Interviewer: The site on this YolD-like family protein from Bacillaceae mixes exposed hydrophobic side chains with several acids and a lysine. How can a nanobody cover the greasy part while satisfying the charges around it?

The target sequence: MDDRGSKKWSAMMLPEHIKMLKEVQREYYLEEKPALDEQQLEEINFKLTLAQKDHLLVDVKYYISGEFKHIKGHVDTIDYTNRYIRIDNNKLEPTNIIEVLITSGT

The starting nanobody: QVQLVESGGGLVQAGGSLRLSCAASGFTISDYMAWWYRQAPGKEREWVAAIRALKGTTWYADSVKGRFTISRDNAKNTVYLQMNSLKPEDTAVYYCNVEKDGYYDPEDDYWGQGTQVTVSA

Folding the sequences together gives this model.
Amino acid sequence: MDDRGSKKWSAMMLPEHIKMLKEVQREYYLEEKPALDEQQLEEINFKLTLAQKDHLLVDVKYYISGEFKHIKGHVDTIDYTNRYIRIDNNKLEPTNIIEVLITSGT
Amino acid sequence: QVQLVESGGGLVQAGGSLRLSCAASGFTISDYMAWWYRQAPGKEREWVAAIRALKGTTWYADSVKGRFTISRDNAKNTVYLQMNSLKPEDTAVYYCNVEKDGYYDPEDDYWGQGTQVTVSA
Repeated sequence: MDDRGSKKWSAMMLPEHIKMLKEVQREYYLEEKPALDEQQLEEINFKLTLAQKDHLLVDVKYYISGEFKHIKGHVDTIDYTNRYIRIDNNKLEPTNIIEVLITSGT
Repeated sequence: QVQLVESGGGLVQAGGSLRLSCAASGFTISDYMAWWYRQAPGKEREWVAAIRALKGTTWYADSVKGRFTISRDNAKNTVYLQMNSLKPEDTAVYYCNVEKDGYYDPEDDYWGQGTQVTVSA
């Protein structure tokens, strides 16, 4: 019976139980990698190229290990032969880039 | 010798049309993305339109969307910009630019000398 008070059982949570709950919660929020079609890939390449040419700031949405991350910076290098794109000091795998927004330096 | 030559600029009244041409020699445009840029006096150069010459996919700046059309003729090694419904704010020198598509070489970035477009009120 749980009539001993819900506050009693809450106060008995051990650190290892908290860690386990956080791990379950983290796995619950993992996202699947989007499959991009040809038009989306062309749009990404176009925006990276435009931003490089015009020295514009970009916000790159990047998929890694089940999460989306955002990297902001200027496009330094676009190198599909060696399979990397450099945004400031960040080297990115092109196939993990999901979306590119040119943030106005305006 | 690699060369881009723009032509077709001129003076036109607002609401009018012009067609710019960019003839390429010394290389094959189908391997490139082609770009039109413009620069008005006292302003920074701005992008206008782009085309991936092989596939024909096009992109436009918001300020010209619906009025300008970029195209190419790979057999003539030429890129075009059809400009309709011209406004005084379209007055600028227009530049053709090409940049390698696919296996890229950043030093394959070629520019023409530009053609003047003047739109009178």

Numbering is sequential along each chain, not an antibody scheme.

Designer: All structures and binding effects here are computed, and none is measured. At the start, the binder's Trp35, Trp47, Ala50 and Trp59 surround target Phe46 on a helix. Binder Arg52, Lys55 and Thr57 meet the acidic patch at target Glu38 and Glu42, while binder Asn97, Glu99 and Asp109 engage target Lys53.

Interviewer: Does putting Ala50Leu/Tyr103His in the binder weaken the interaction?

Designer: Yes, it is predicted to weaken sharply, and no reliable complex emerges. Ala50 in CDR2 sits against target Phe46, where leucine may be too bulky. Tyr103 in CDR3 has no stable contact to lose, though its effect is not isolated.

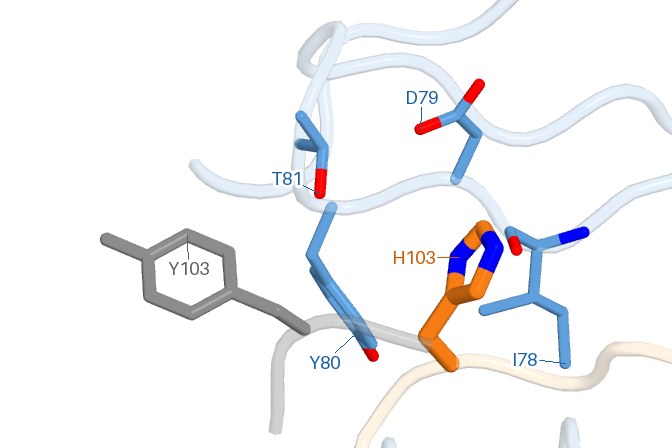
Tyr103His near target Ile78 to Thr81, with the old side chain gray, the new one orange and target residues blue. These views use one predicted model apiece and draw its polar contacts as dashes; the discussion ignores those that don't recur across predictions.

Interviewer: How would binding shift with Trp35His/Trp59Met?

Designer: It would likely fall steeply, with no dependable pose. Trp35 in CDR1 covers target Phe46, Thr49, Leu50 and Lys53. Trp59 in CDR2 lies against target Glu42 and Phe46 and hydrogen-bonds to Glu43. Smaller side chains probably cannot replace those broad rings.

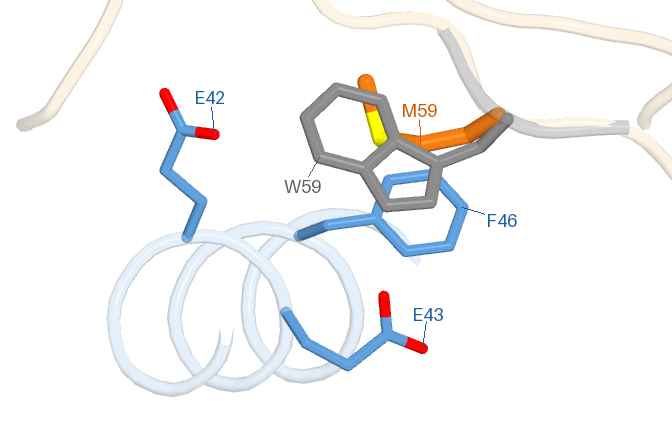
Trp59Met beside target Glu42, Glu43 and Phe46.

Interviewer: Is Trp35Glu/Asn97Asp worth making?

Designer: Probably not; a large loss is predicted, and the placement becomes uncertain. Acids near target Lys53 sound attractive, but binder Asn97 already hydrogen-bonds to it, and Glu35 would put a charge against the hydrophobic patch.

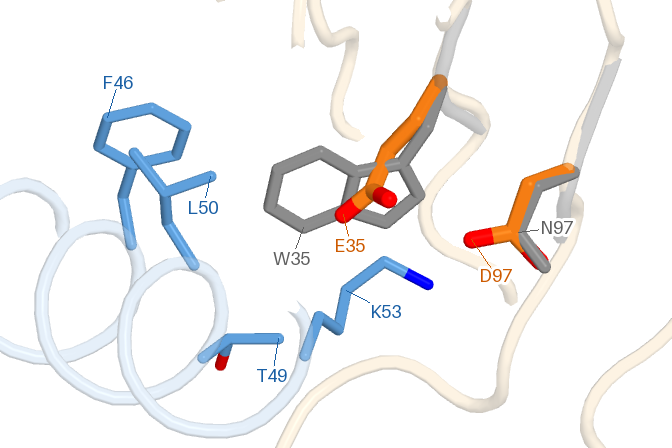
Trp35Glu/Asn97Asp with target Phe46, Thr49, Leu50 and Lys53.

Interviewer: Does Lys55Ala/Thr57Val make the binder stick better?

Designer: No, predicted binding gets worse. In CDR2, Lys55 forms salt bridges with target Glu38 and Glu42, and Thr57 hydrogen-bonds to Glu42. Neither nonpolar replacement holds a contact, and the binder shifts, suggesting these acids need polar partners.

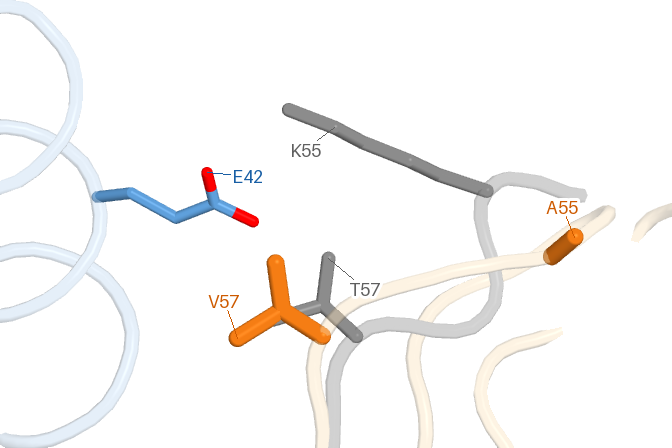
Lys55Ala/Thr57Val near target Glu42.

Interviewer: Compared with the best design so far, does Met33Ile/Trp59Ile improve binding?

Designer: No, computed binding declines greatly, leaving no trustworthy pose. Met33 in CDR1 only grazes target Asn45 and Phe46, so I suspect the loss of Trp59. Isoleucine is hydrophobic but offers neither a flat ring nor a side-chain donor for target Glu43.

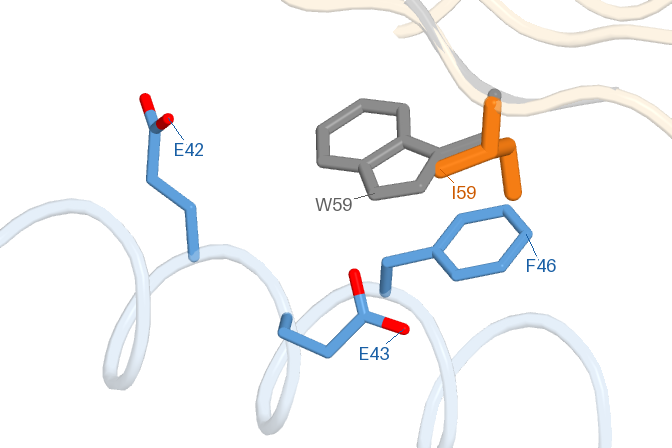
Trp59Ile beside target Glu42, Glu43 and Phe46.

Interviewer: Does Met33Asn/Lys55Arg weaken the interaction?

Designer: Yes, the prediction is weaker. Arg55 keeps the salt bridges to target Glu38 and Glu42, but Asn33 gives up methionine's light touch, and binder Arg52 loses its hydrogen bond to target Asn45. This trial cannot separate the substitutions.

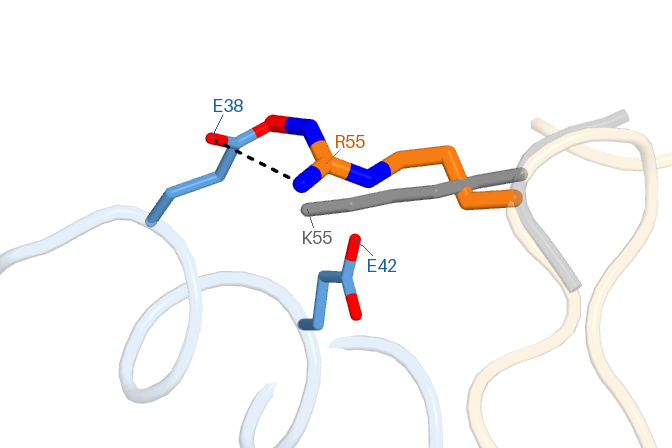
Lys55Arg with target Glu38 and Glu42.

Interviewer: How would binding respond to Asn97Leu/Tyr103Trp/Tyr104Pro in CDR3?

Designer: It would likely weaken. Leu97 rests against target Lys53 but cannot hydrogen-bond to it. Trp103 finds no lasting partner, and Pro104 presses on target Ile78, which tyrosine only brushes. The added packing may not repay the lost polar contact.

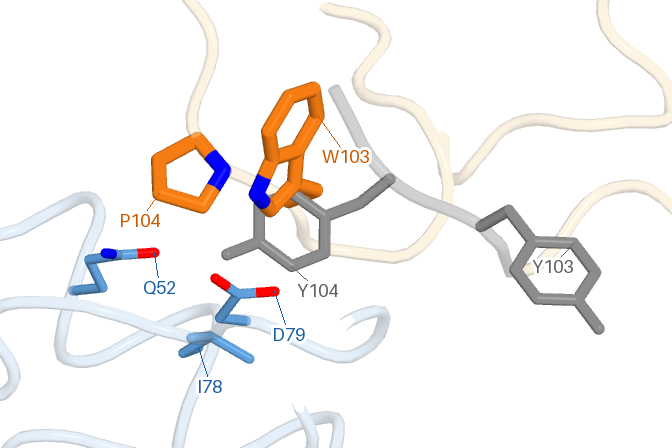
Tyr103Trp/Tyr104Pro near target Gln52, Ile78 and Asp79.

Interviewer: Would Met33Ile/Arg52Glu/Tyr104Phe be worthwhile?

Designer: Probably not; binding is predicted to fall. None of the new side chains keeps a stable contact. Binder Arg52 pairs with target Glu42, so glutamate there plausibly turns attraction into repulsion.

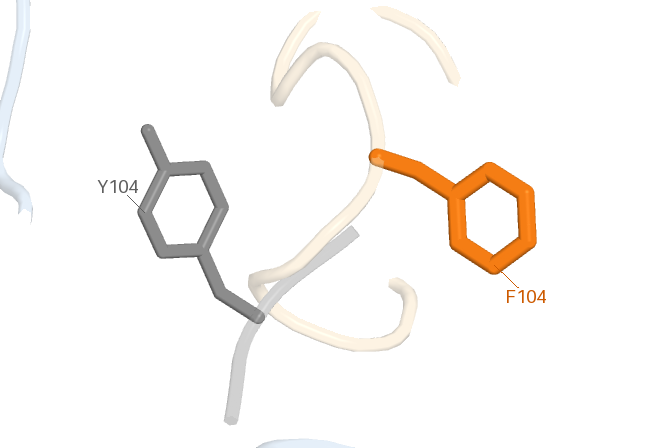
Tyr104Phe, with no target residue close enough to draw.

Interviewer: Does Arg52Asn/Tyr104Phe help the binder hold on?

Designer: Yes, predicted binding improves, and this becomes the best design so far. Asn52 hydrogen-bonds to target Glu42 in place of arginine's salt bridge, while Phe104 skims target Gln52 and Ile78. A neutral donor apparently suffices at binder position 52, although the contacts do not clearly explain the gain.

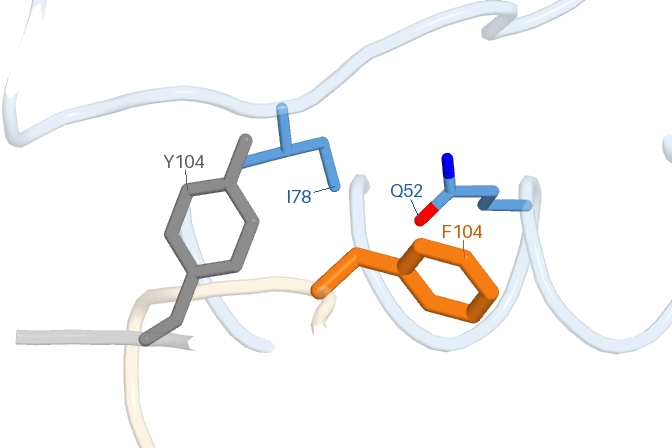
Tyr104Phe beside target Gln52 and Ile78.

Interviewer: Against that design, does Lys55Arg/Tyr103Glu improve binding?

Designer: Yes, computed binding improves, and both substitutions carry forward. The pose moves, with Arg55 keeping the salt bridges and adding packing against target Glu38. Glu103 hydrogen-bonds to target Thr81, where tyrosine had come to rest. Lys55Arg also appeared in a losing trial, so its value may depend on its company.

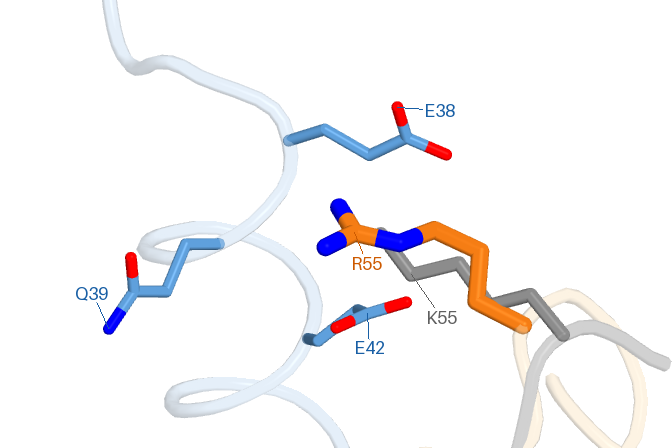
Lys55Arg with target Glu38, Gln39 and Glu42.

Interviewer: Does Trp59Gly/Asp109Tyr weaken the interaction?

Designer: Yes, severely in the prediction, with no credible complex. Glycine removes the ring covering target Glu42 and Phe46, whereas binder Asp109 in CDR3 is by now only marginally touching target Lys53. Every replacement of Trp59 has fared badly, though always alongside another substitution.

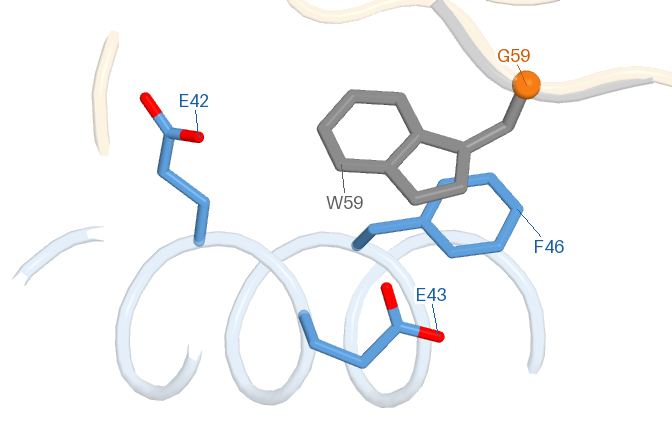
Trp59Gly beside target Glu42, Glu43 and Phe46.

Interviewer: How would binding shift with Asn97Leu/Asp109Gln?

Designer: It would likely weaken. Leu97 again trades a hydrogen bond to target Lys53 for packing, Gln109 stays at the fringe, and the binder moves. Losing an acceptor and a nearby negative charge probably leaves that lysine less well satisfied.

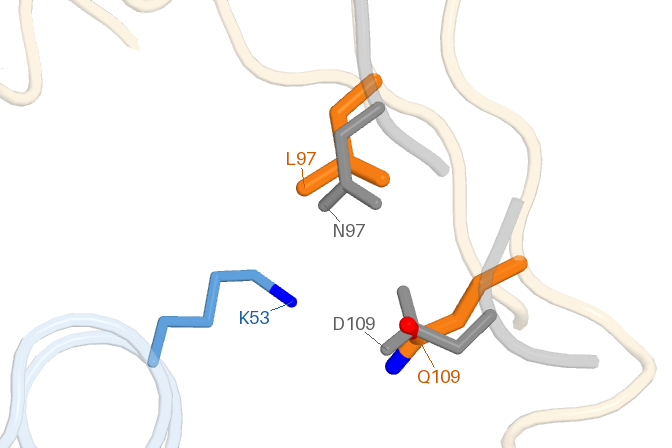
Asn97Leu/Asp109Gln around target Lys53.

Interviewer: Is Thr57Ser/Asp101Tyr worth a try?

Designer: Probably not; a drop is expected. Ser57 preserves the hydrogen bond to target Glu42. In CDR3, however, Asp101 hydrogen-bonds to target Asn45, which Tyr101 hardly reaches in the shifted pose. That is the more visible cost.

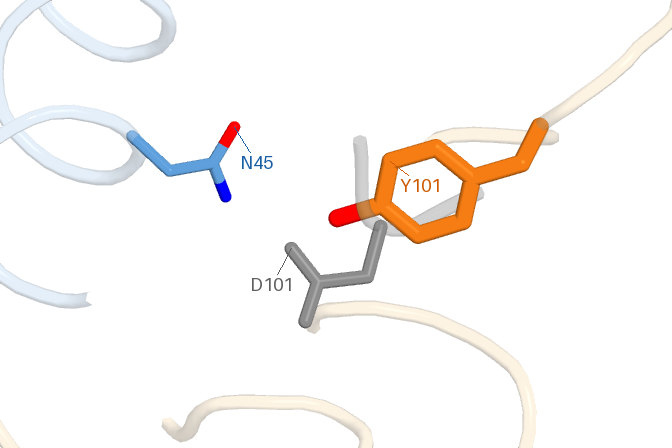
Asp101Tyr near target Asn45.

Interviewer: Does Leu54Ile/Asn97Phe make the binder stick better?

Designer: No, modelled binding is much worse. Binder position 54 in CDR2 has no regular contact either way. Phe97 loses the hydrogen bond to target Lys53, and as the pose changes, binder Trp35 and Glu99 also lose their hold on that lysine. The ring may disrupt the whole cluster.

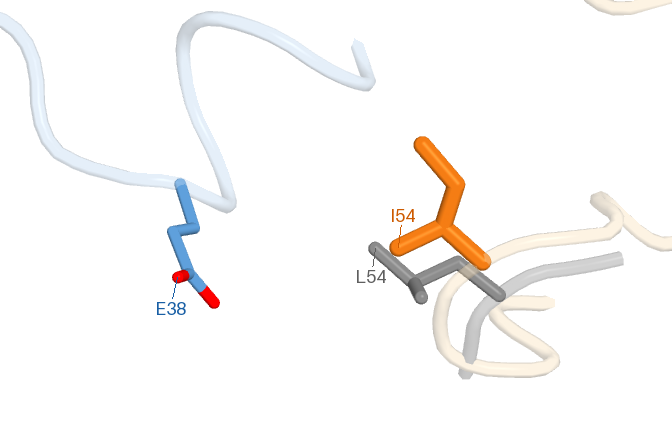
Leu54Ile near target Glu38.

Interviewer: Compared with the best design so far, does Met33Leu/Leu54Asp improve binding?

Designer: No, predicted binding declines steeply. Met33 has settled against target Phe46, but Leu33 meets target Thr49 instead as the binder shifts. Binder Asp54 makes no persistent contact and may be repelled by target Glu38. The contacts alone hardly explain so large a loss.

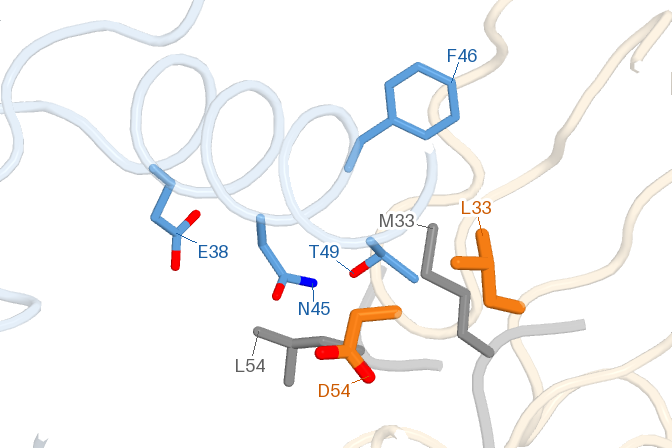
Met33Leu/Leu54Asp with target Glu38, Asn45, Phe46 and Thr49.

Interviewer: Does Arg55Asn/Thr57Ile weaken the interaction?

Designer: Yes, it is predicted to weaken greatly. Asn55 hydrogen-bonds to target Glu38 but cannot form salt bridges, and Ile57 merely leans on target Glu42, where threonine hydrogen-bonds. The pose shifts, and again the acidic patch seems to need both charge and donors.

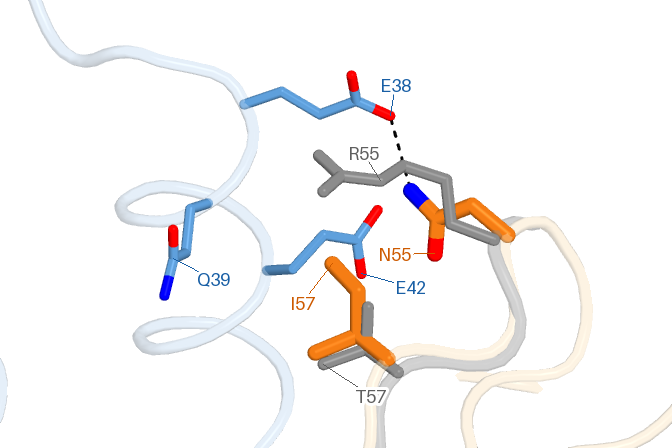
Arg55Asn/Thr57Ile with target Glu38, Gln39 and Glu42.

Interviewer: What would Thr57Asn/Glu99Tyr/Glu103Gln do to binding?

Designer: It would likely weaken it. Asn57 still hydrogen-bonds to target Glu42, but the binder moves and Arg55 loses its salt bridge there. Tyr99 swaps a salt bridge with target Lys53 for packing on Thr49 and Lys53, and Gln103 loses the hydrogen bond to target Thr81. Any of these could contribute.

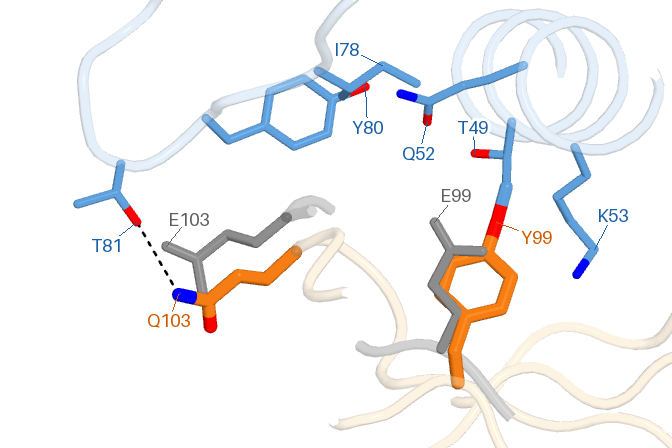
Glu99Tyr/Glu103Gln with target Thr49, Lys53, Tyr80 and Thr81.

Interviewer: Is Thr57Gly/Phe104Tyr worth making?

Designer: Probably not; binding is predicted to fall. Gly57 reaches target Glu42 through its backbone, but Arg55 again loses its salt bridge to that residue as the pose moves. Phe104 has a backbone-to-backbone hydrogen bond with target Ile78, which disappears with Tyr104, leaving only a faint touch on target Gln52.

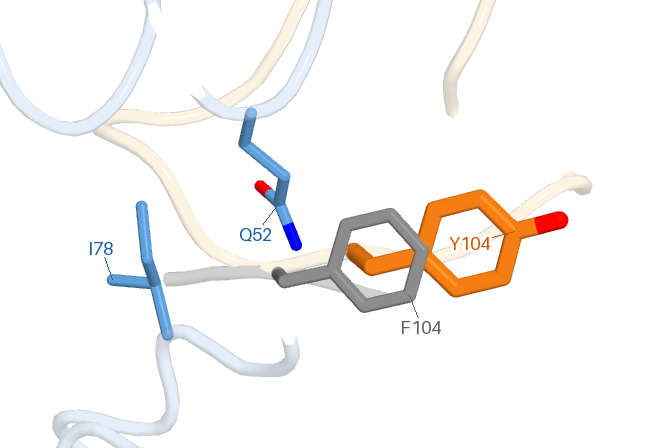
Phe104Tyr beside target Gln52 and Ile78.

Interviewer: Does Glu99Asn/Gly102Trp/Glu103Tyr make the binder stick better?

Designer: Yes, predicted binding improves, and the substitutions are kept. Where Gly102 scarcely meets the target, Trp102 nestles against target Leu41, Glu42, Asn45 and Tyr80, forming a backbone-to-backbone hydrogen bond with Tyr80. In the adjusted pose, Tyr103 trades the bond to target Thr81 for packing on Asp79, and binder Phe104 settles against target Gln52, Lys53 and Ile78. The broader CDR3 surface plausibly outweighs the salt bridge to target Lys53 that Asn99 gives up, though no substitution is tested alone.

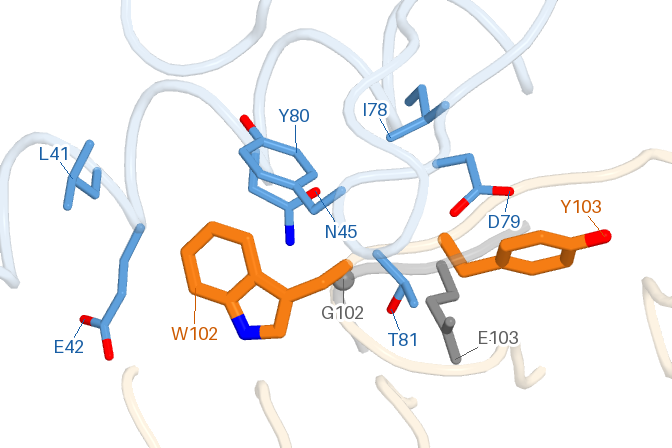
Glu99Asn's companion substitutions, Gly102Trp/Glu103Tyr, with target Leu41, Glu42, Asn45, Asp79 and Tyr80.

Interviewer: Which design comes out best overall?

Designer: That one, predicted to bind far better than the start, with a confidently modelled interface. It carries Arg52Asn/Lys55Arg/Glu99Asn/Gly102Trp/Tyr104Phe, and position 103 is back to tyrosine.

Its sequence: QVQLVESGGGLVQAGGSLRLSCAASGFTISDYMAWWYRQAPGKEREWVAAINALRGTTWYADSVKGRFTISRDNAKNTVYLQMNSLKPEDTAVYYCNVNKDWYFDPEDDYWGQGTQVTVSA

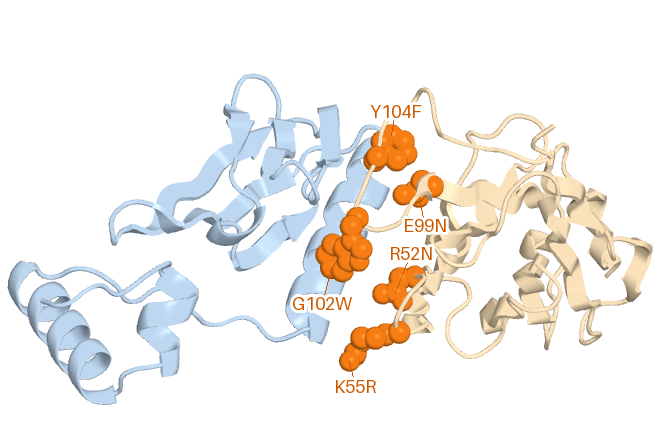
The whole final complex, with the target pale blue, the binder pale orange and side chains that differ from the start as orange spheres.

Interviewer: So what does this target want from a binder?

Designer: The predictions favor broad aromatic cover for target Phe46 and Leu50, supplied by binder Trp35, Trp47 and Trp59, with Met33 and a small Ala50 alongside. For the target's acidic patch at Glu38 and Glu42, they favor a positive side chain at binder position 55 and hydrogen-bond donors at Asn52 and Thr57. Target Lys53 suits polar partners such as binder Asn97 and Asp109, with framework Tyr37 lying against it and hydrogen-bonding to target Asp54. In CDR3, Asp101 bonds to target Asn45, while the aromatic run of Trp102, Tyr103 and Phe104 adds packing and backbone bonds along target Ile78 to Tyr80.

They argue against shrinking binder Trp35 or Trp59, enlarging Ala50, putting acids at binder positions 52 or 54, removing the charge at 55, and placing hydrophobic side chains at 57 or 97. Because the substitutions came in groups, each single-position preference remains an inference.